Tuning a minibinder against a death-on-curing family protein

The target is a death-on-curing family protein from Verrucomicrobiota, or possibly one domain of it.

Target sequence: MSEPIFLSFAEVQTLHVLSLQRYGGLHGIRDQGGVESAVEQPKNTFYYGGGDLFDVAAAYAFHIAQAQAFLDGNKRTGLAAALAFLERNNLVALYEWEELYRVMIEIAERRCGKEALAEIFRAAFPTGSGLLE

Starting binder sequence: MKLTEEQRRLKQKLNKQIVFAQWVDEEAEKRDPGPRERFEKALARIKEILAKAGENSIEALEEAIRILEEALQ

Folding the sequences together gives this model.
Amino acid sequence: MSEPIFLSFAEVQTLHVLSLQRYGGLHGIRDQGGVESAVEQPKNTFYYGGGDLFDVAAAYAFHIAQAQAFLDGNKRTGLAAALAFLERNNLVALYEWEELYRVMIEIAERRCGKEALAEIFRAAFPTGSGLLE
Amino acid sequence: MKLTEEQRRLKQKLNKQIVFAQWVDEEAEKRDPGPRERFEKALARIKEILAKAGENSIEALEEAIRILEEALQ
Repeated sequence: MSEPIFLSFAEVQTLHVLSLQRYGGLHGIRDQGGVESAVEQPKNTFYYGGGDLFDVAAAYAFHIAQAQAFLDGNKRTGLAAALAFLERNNLVALYEWEELYRVMIEIAERRCGKEALAEIFRAAFPTGSGLLE
Repeated sequence: MKLTEEQRRLKQKLNKQIVFAQWVDEEAEKRDPGPRERFEKALARIKEILAKAGENSIEALEEAIRILEEALQ
């Protein structure tokens, strides 16, 4: 059993820049500390919250999207970070993309928690895939 | 599942790009409405191509990805 490979702040910032280059929007950070805090929260989900890899991925998406610490592309960057985390940890699947779209909007509008997103990720994989035991 | 690994990869790439492109910031659209217009035209053409060739056609999926990528430039 190994520890998850977490994303660095620099990697999340790279995902943000690439997302803006691809899909448009204003470059820039509104709140540097907010980005840094959002990138660190997934570690707490794993080490202190008892979360599996899907809970950690959802924490990336949730905290980045809700922090609104980038000028544009907070939802896109949040979901991209979640997917990059899963991929780094050898979890790649076909997702229900329209469901991800809706849930990310609801997260950004504070109507949905990260647990709903974790279940969408988890459902794309065989039972037990997100455990490191 | 009847899809090959390549078909799965291409469908995943296309569907992901569509989702990411659909998140148009309202203020970004006010600054430049062209991207939304190009995206919507690209989607209509992609649907036509996939309906004609089949949604799992590798060639059609590759063309759909090119059309979307071009529209996003």

All structures and effects here are computed by comparing predicted complexes, and none is measured.

1. Problem: What is your verdict on changing binder lysine 16 to leucine and alanine 21 to glycine: a help, a hindrance, or neither for predicted binding? Solution: Neither, really. In the binder's first helix, Lys16 rests against target Trp97 and Ala21 against target Tyr23. The variant cannot be placed reliably, so its contacts are unknown. The starting sequence remains the working design.

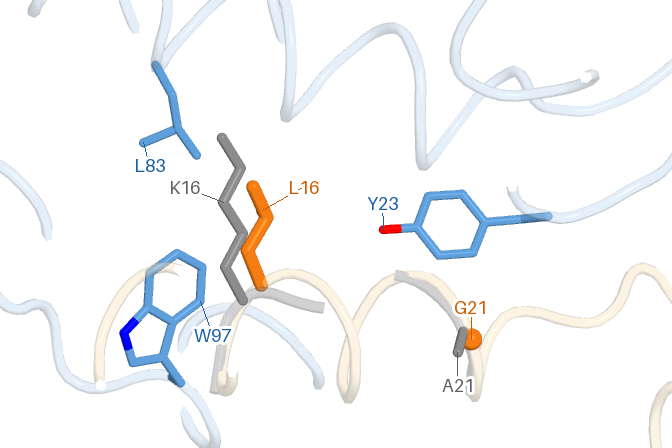
Lysine 16 to leucine and alanine 21 to glycine near target Tyr23, Leu83 and Trp97, with old side chains gray, new ones orange and target residues blue. The close-ups each come from a single predicted structure, whose polar contacts are dashed; some don't hold up in repeat predictions, and the text doesn't count them.

2. Problem: Will changing binder asparagine 15 to serine and arginine 31 to tyrosine let it engage the target more strongly? Solution: No, about as strongly, by prediction. Binder Asn15 touches target Trp97, while Arg31, in the second helix, meets target Leu26 and forms a salt bridge with Asp72. Tyrosine lacks that positive charge, but the uncertain placement leaves the tie unexplained. Neither mutation is kept.

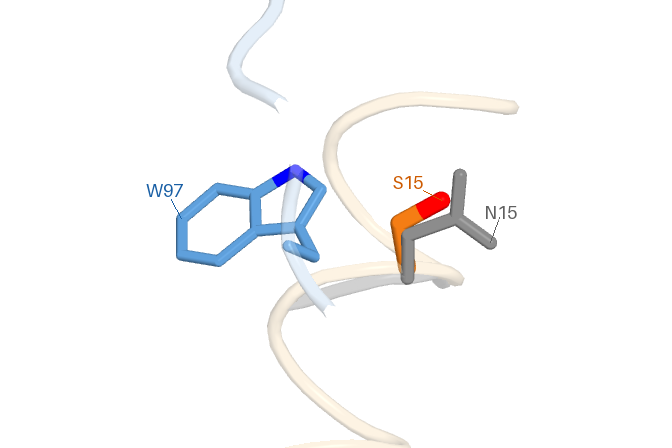
Asparagine 15 to serine beside target Trp97, with the variant laid onto the earlier pose.

3. Problem: How would you tag binder valine 19 to alanine with glutamate 69 to lysine: better, worse or tie? Solution: Worse, as predicted, so both are dropped. Binder Val19 lies against target Trp97 and Tyr101, and Glu69, in the fourth helix, pairs with target Arg22. No dependable pose emerges; lost nonpolar bulk or the reversed charge could be responsible.

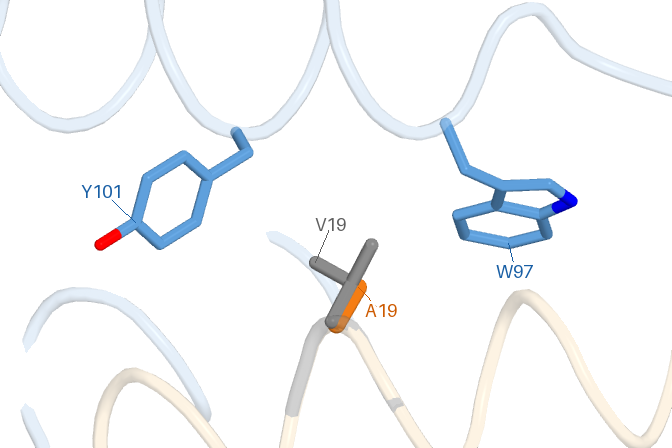
Valine 19 to alanine near target Trp97 and Tyr101, overlaid on the earlier pose.

4. Problem: Is binder glutamine 12 to glutamate with leucine 72 to aspartate a help, a hindrance, or neither? Solution: A predicted hindrance, and both are discarded. Binder Gln12, in the first helix, hydrogen-bonds to target Trp97 and the backbone of Ala93 and Tyr95, while binder Leu72 touches target Tyr23. The new arrangement is unresolved, but glutamate loses the amide's hydrogen-bond donor, and aspartate suits an aromatic neighbour poorly.

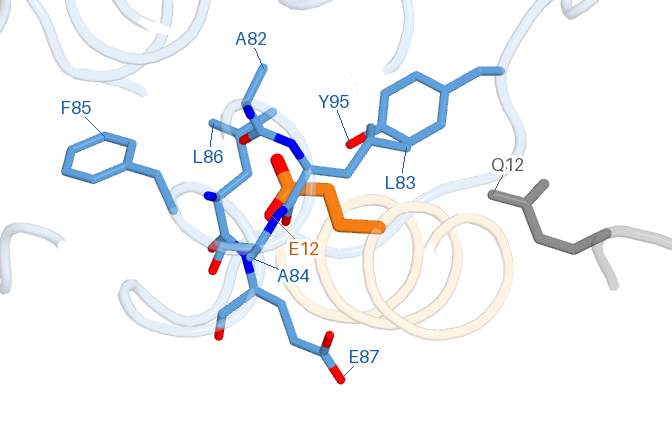
Glutamine 12 to glutamate, overlaid on the earlier pose, with target Ala82 through Glu87 and Tyr95.

5. Problem: Will binder phenylalanine 20 to proline strengthen the hold on the target? Solution: No, the expected hold is weaker, and Phe20 stays. Its ring nestles among target Tyr23, Arg76, Leu79 and Ala80. The variant finds no trustworthy position, perhaps because proline both removes that ring and disturbs the binder's first helix.

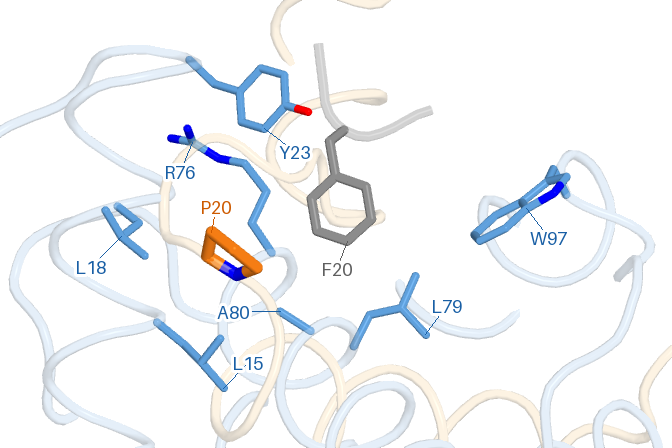
Phenylalanine 20 to proline, overlaid on the earlier pose, with target residues including Tyr23, Arg76, Leu79 and Ala80.

6. Problem: Better, worse or tie for binder alanine 21 to glycine alone? Solution: Worse in the prediction, so Ala21 stays. Glycine removes the methyl group touching target Tyr23 and tends to loosen helices, though the pose is too uncertain to confirm either cause. The tie in trial 1 hints that leucine at binder position 16 offsets the cost.

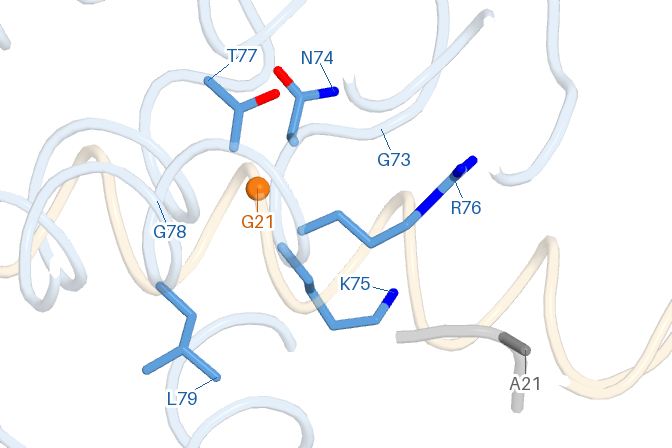
Alanine 21 to glycine, overlaid on the earlier pose, with target Gly73 through Leu79.

7. Problem: What is your verdict on binder lysine 16 to proline? Solution: A hindrance to predicted binding, and it is rejected. Binder Lys16 leans on target Trp97, whereas the variant has no clear placement. Proline cannot donate a backbone hydrogen bond, so helix damage may matter more than the missing lysine.

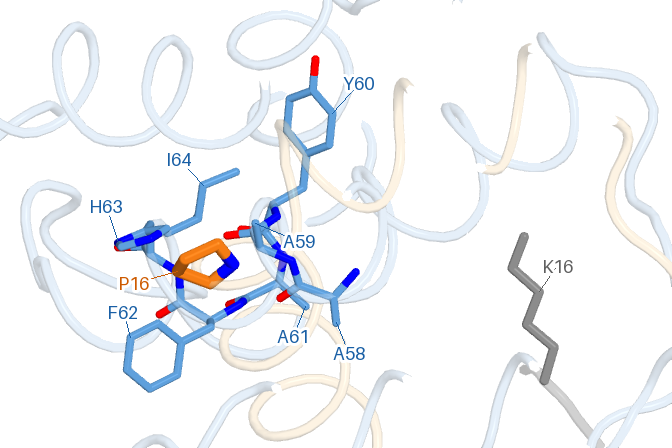
Lysine 16 to proline, overlaid on the earlier pose, with target Ala58 through Ile64.

8. Problem: Will binder glutamine 17 to valine make it engage more strongly? Solution: No, less strongly in the model, so Gln17 stays. It only grazes target Arg22 and Tyr23, and the variant's position is uncertain, so contacts explain little. Valine's branched side chain may sit poorly in the first helix.

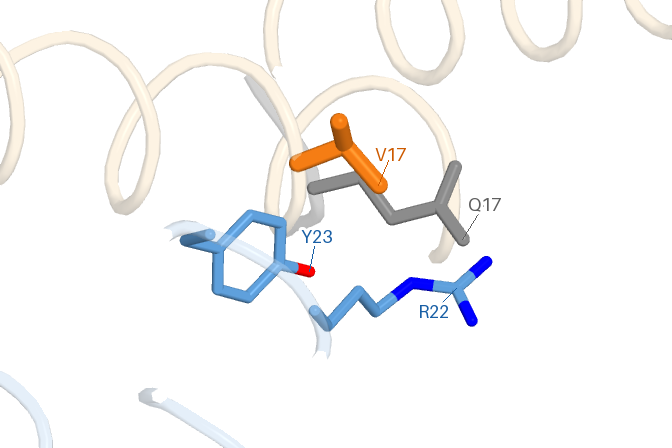
Glutamine 17 to valine near target Arg22 and Tyr23.

9. Problem: Which tag fits binder glutamine 12 to asparagine: better, worse or tie? Solution: Better, by a large predicted margin. Binder Asn12 keeps the hydrogen bonds to target Trp97 and the backbone of Ala93 and Tyr95, still touches Leu94, and now also lies against Trp97. Elsewhere, binder Arg8 reaches target Ala93, and binder Arg31 leaves target Leu26. The shorter amide may allow a closer fit, though these shifts are modest for such a gain. Asn12 enters the working design.

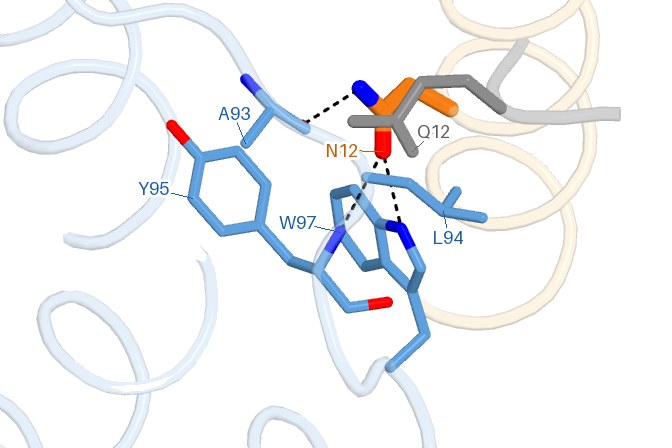
Glutamine 12 to asparagine beside target Ala93, Leu94, Tyr95 and Trp97.

10. Problem: Do binder glutamine 22 to phenylalanine and tryptophan 23 to leucine help, hinder, or do neither? Solution: They help, by prediction, and both join the working design. Binder Phe22 replaces a polar side chain with a ring against target Tyr101. In the following loop, Leu23 keeps tryptophan's contacts with target Lys75, Leu79, Tyr101, Met104 and Ile105. The backbones of binder residues 20, 21 and 23 now hydrogen-bond to target Arg76, though binder Asn12 loses its bonds to the target backbone. The smaller leucine may let the loop settle, but neither mutation is tested alone.

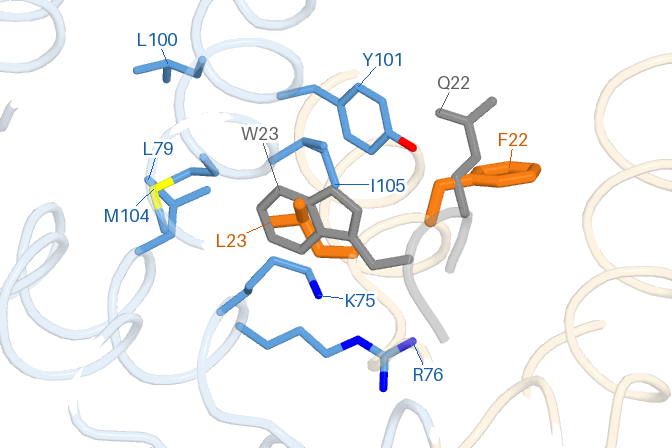
Tryptophan 23 to leucine and glutamine 22 to phenylalanine near target Lys75, Arg76, Leu79, Tyr101, Met104 and Ile105.

11. Problem: Will binder proline 35 to tyrosine tighten the interaction? Solution: No, it is predicted to weaken it, so Pro35 stays. Neither residue makes lasting target contact from the third helix. Binder Asp25 gains salt bridges to target Lys75 and Arg76, but the binder's backbone bonds to Arg76 disappear. Proline may help shape the binder from a distance.

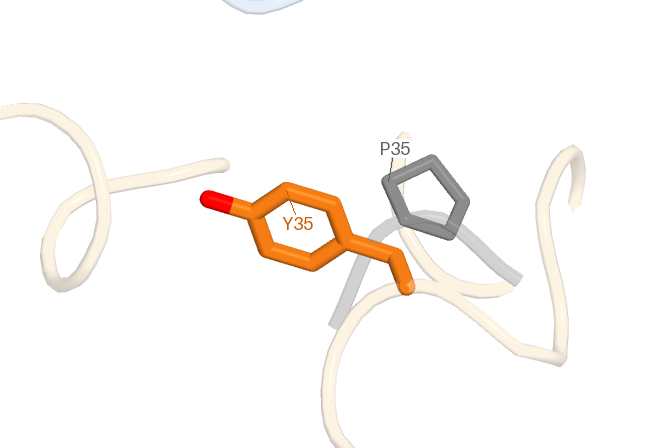
Proline 35 to tyrosine, with no target residue close enough to draw.

12. Problem: Would you tag binder aspartate 25 to leucine better, worse or tie? Solution: Worse, as computed, and it is set aside. In the loop, binder Asp25 hydrogen-bonds to the backbone of target Gly73, despite sitting near the like-charged target Asp72. Leucine makes no stable contact, and the binder's backbone bonds to target Arg76 vanish. The polar attachment seems worth more than relief from repulsion.

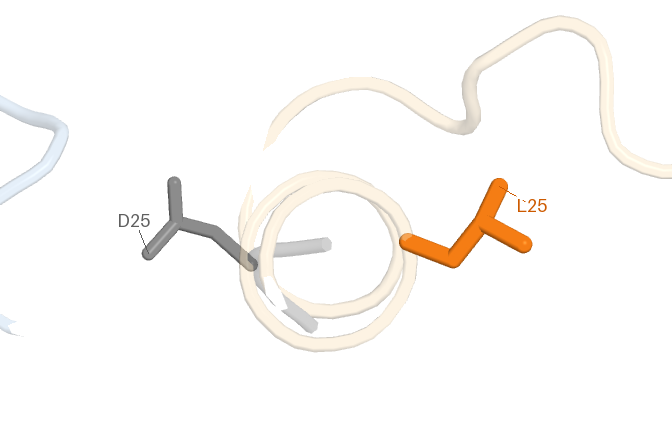
Aspartate 25 to leucine, with the old binder laid onto the new pose and no target residue near enough to draw.

13. Problem: Your verdict on binder lysine 16 to glycine with glutamine 17 to methionine? Solution: A predicted hindrance, so neither is retained. Binder Gly16 gives up the contact with target Trp97, while Met17, like glutamine, merely brushes target Arg22 and Tyr23. Backbone bonds from binder Ala21 to target Arg76 and binder Val24 to target Lys75 also go. Glycine within the helix is the likelier cause, though unproven.

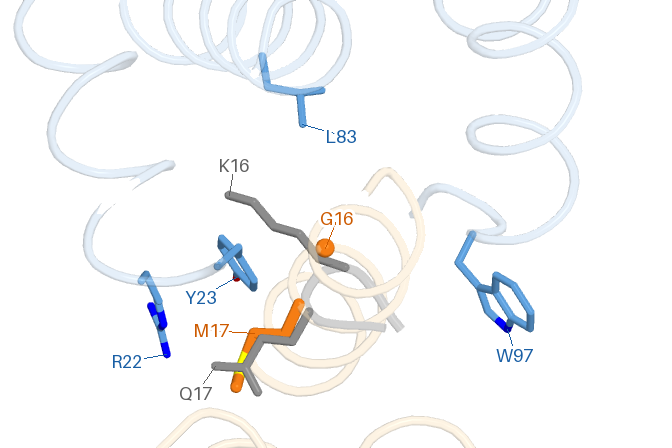
Lysine 16 to glycine and glutamine 17 to methionine near target Arg22, Tyr23, Leu83 and Trp97.

14. Problem: Will binder glutamine 17 to methionine with valine 24 to alanine engage the target more strongly? Solution: No, about as strongly in the model, and the working design stands. Binder Met17 stays peripheral, while Ala24 trades the loop's backbone bond to target Lys75 for contact with target Tyr23 and Arg76. Gains and losses around target Trp97 may roughly cancel. Methionine's apparent tolerance adds to the suspicion of glycine in trial 13.

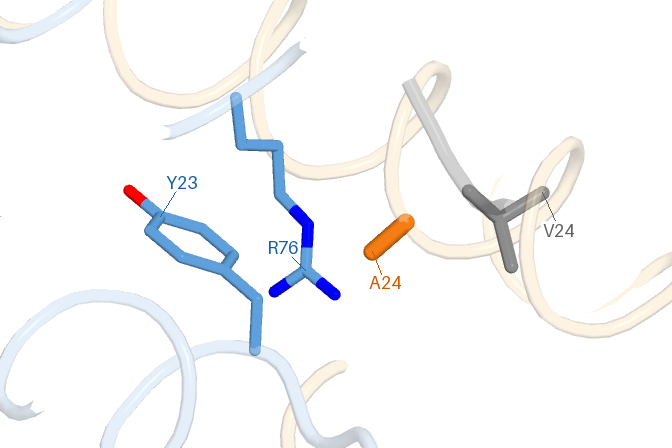
Valine 24 to alanine near target Tyr23 and Arg76.

15. Problem: Better, worse or tie for binder arginine 31 to asparagine with glutamate 69 to asparagine? Solution: Worse by prediction, so both are dropped. Binder Asn31 loses arginine's contact with target Leu26 and its salt bridge to Asp72, while binder Asn69 only skims target Arg22, glutamate's charge partner. Short, neutral side chains replace neither pairing, but their separate costs are unknown.

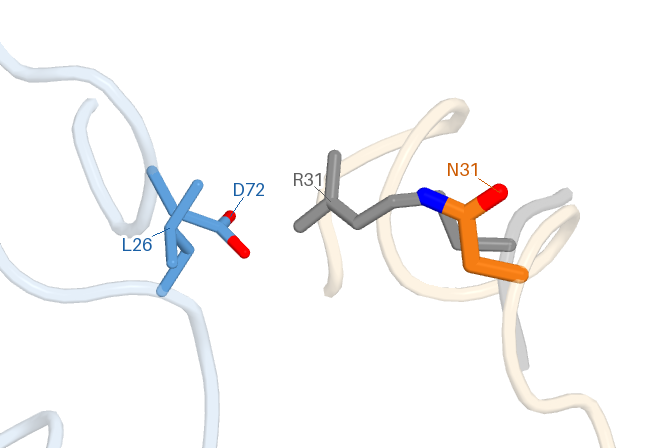
Arginine 31 to asparagine near target Leu26 and Asp72.

16. Problem: Is binder arginine 8 to tryptophan with arginine 31 to tyrosine a help, a hindrance, or neither? Solution: A hindrance in the model, and neither is kept. Binder Trp8, in the first helix, gains contact with target Ala93 and Leu94, but Tyr31 loses target Leu26 and Asp72. The missing salt bridge may outweigh the new packing, although Tyr31 is part of a tie in trial 2.

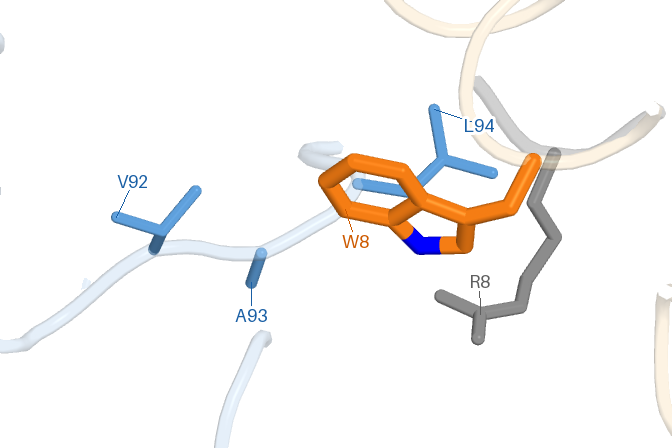
Arginine 8 to tryptophan beside target Val92, Ala93 and Leu94.

17. Problem: Will binder valine 24 to alanine with alanine 28 to glutamate strengthen engagement? Solution: Yes, stronger binding is predicted, and both enter the working design. Binder Ala24 keeps the backbone bond to target Lys75. From the second helix, Glu28 reaches further than alanine, forming a salt bridge with target Arg76 and a hydrogen bond to the Gly73 backbone, despite nearby Asp72. Binder Asp25 escapes target Asp72's repulsion and bonds to Asn74, while binder Leu23 loses target Arg76 and Leu79. Glutamate plausibly drives the gain, but is never tested alone.

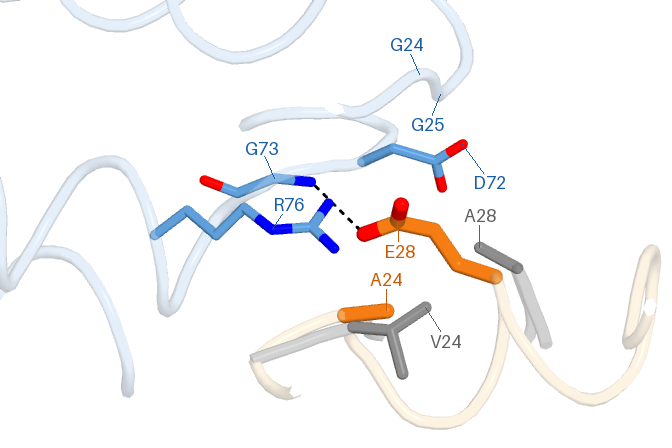
Alanine 28 to glutamate and valine 24 to alanine near target Gly24, Gly25, Asp72, Gly73 and Arg76.

18. Problem: How would you tag binder aspartate 25 to threonine with arginine 31 to phenylalanine? Solution: Worse, by a large computed margin, so both are rejected. Binder Asp25 hydrogen-bonds along target Gly73 to Lys75 and pairs with the charge of Lys75, while binder Arg31 holds target Leu26 and Asp72. Neither replacement keeps a lasting contact, and the binder shifts position. Removing both charged attachments probably unmoors this region.

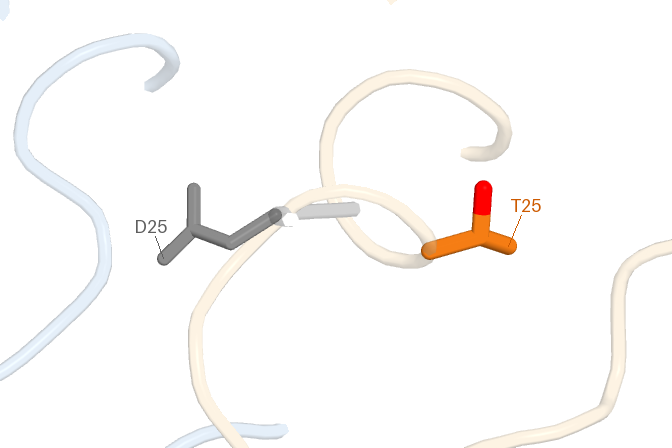
Aspartate 25 to threonine, with the old binder laid onto the new pose and no target residue within drawing range.

The best design overall comes from trial 17 and carries Asn12, Phe22, Leu23, Ala24 and Glu28. Its modelled interface is confident, and it is predicted to be far better than the start.

Final binder sequence: MKLTEEQRRLKNKLNKQIVFAFLADEEEEKRDPGPRERFEKALARIKEILAKAGENSIEALEEAIRILEEALQ

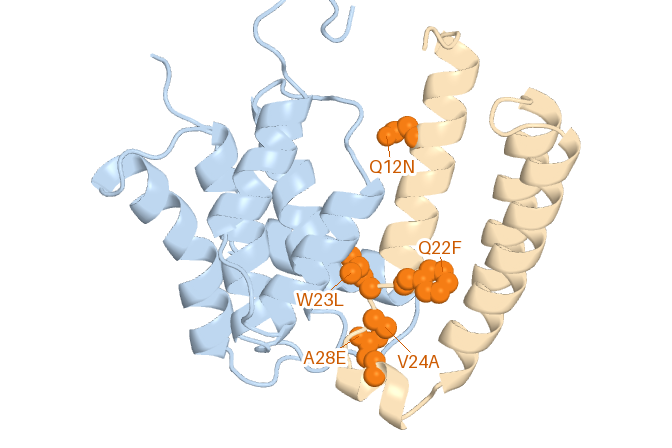
The whole final complex, with the target pale blue, the binder pale orange and side chains that differ from the start as orange spheres.

The predictions favor an intact first helix against the target's nonpolar surface. That means a short amide at binder position 12 beside target Leu94 and Trp97, valine at 19 against target Trp97 and Tyr101, and phenylalanine at 20 among target Tyr23, Arg76, Leu79, Ala80 and Leu83. Binder Phe22 and Leu23, favored as a pair, cover target Tyr101, Met104 and Ile105.

Around the target's stretch from Asp72 to Arg76, the predictions favor backbone hydrogen bonds and matched charges: binder Asp25 for target Asn74 and Lys75, binder Glu28 for target Arg76, and binder Arg31 for target Asp72. They generally disfavor proline or glycine in the first helix, valine at binder position 17, tyrosine in place of binder Pro35, and uncharged replacements for binder Asp25 or Arg31.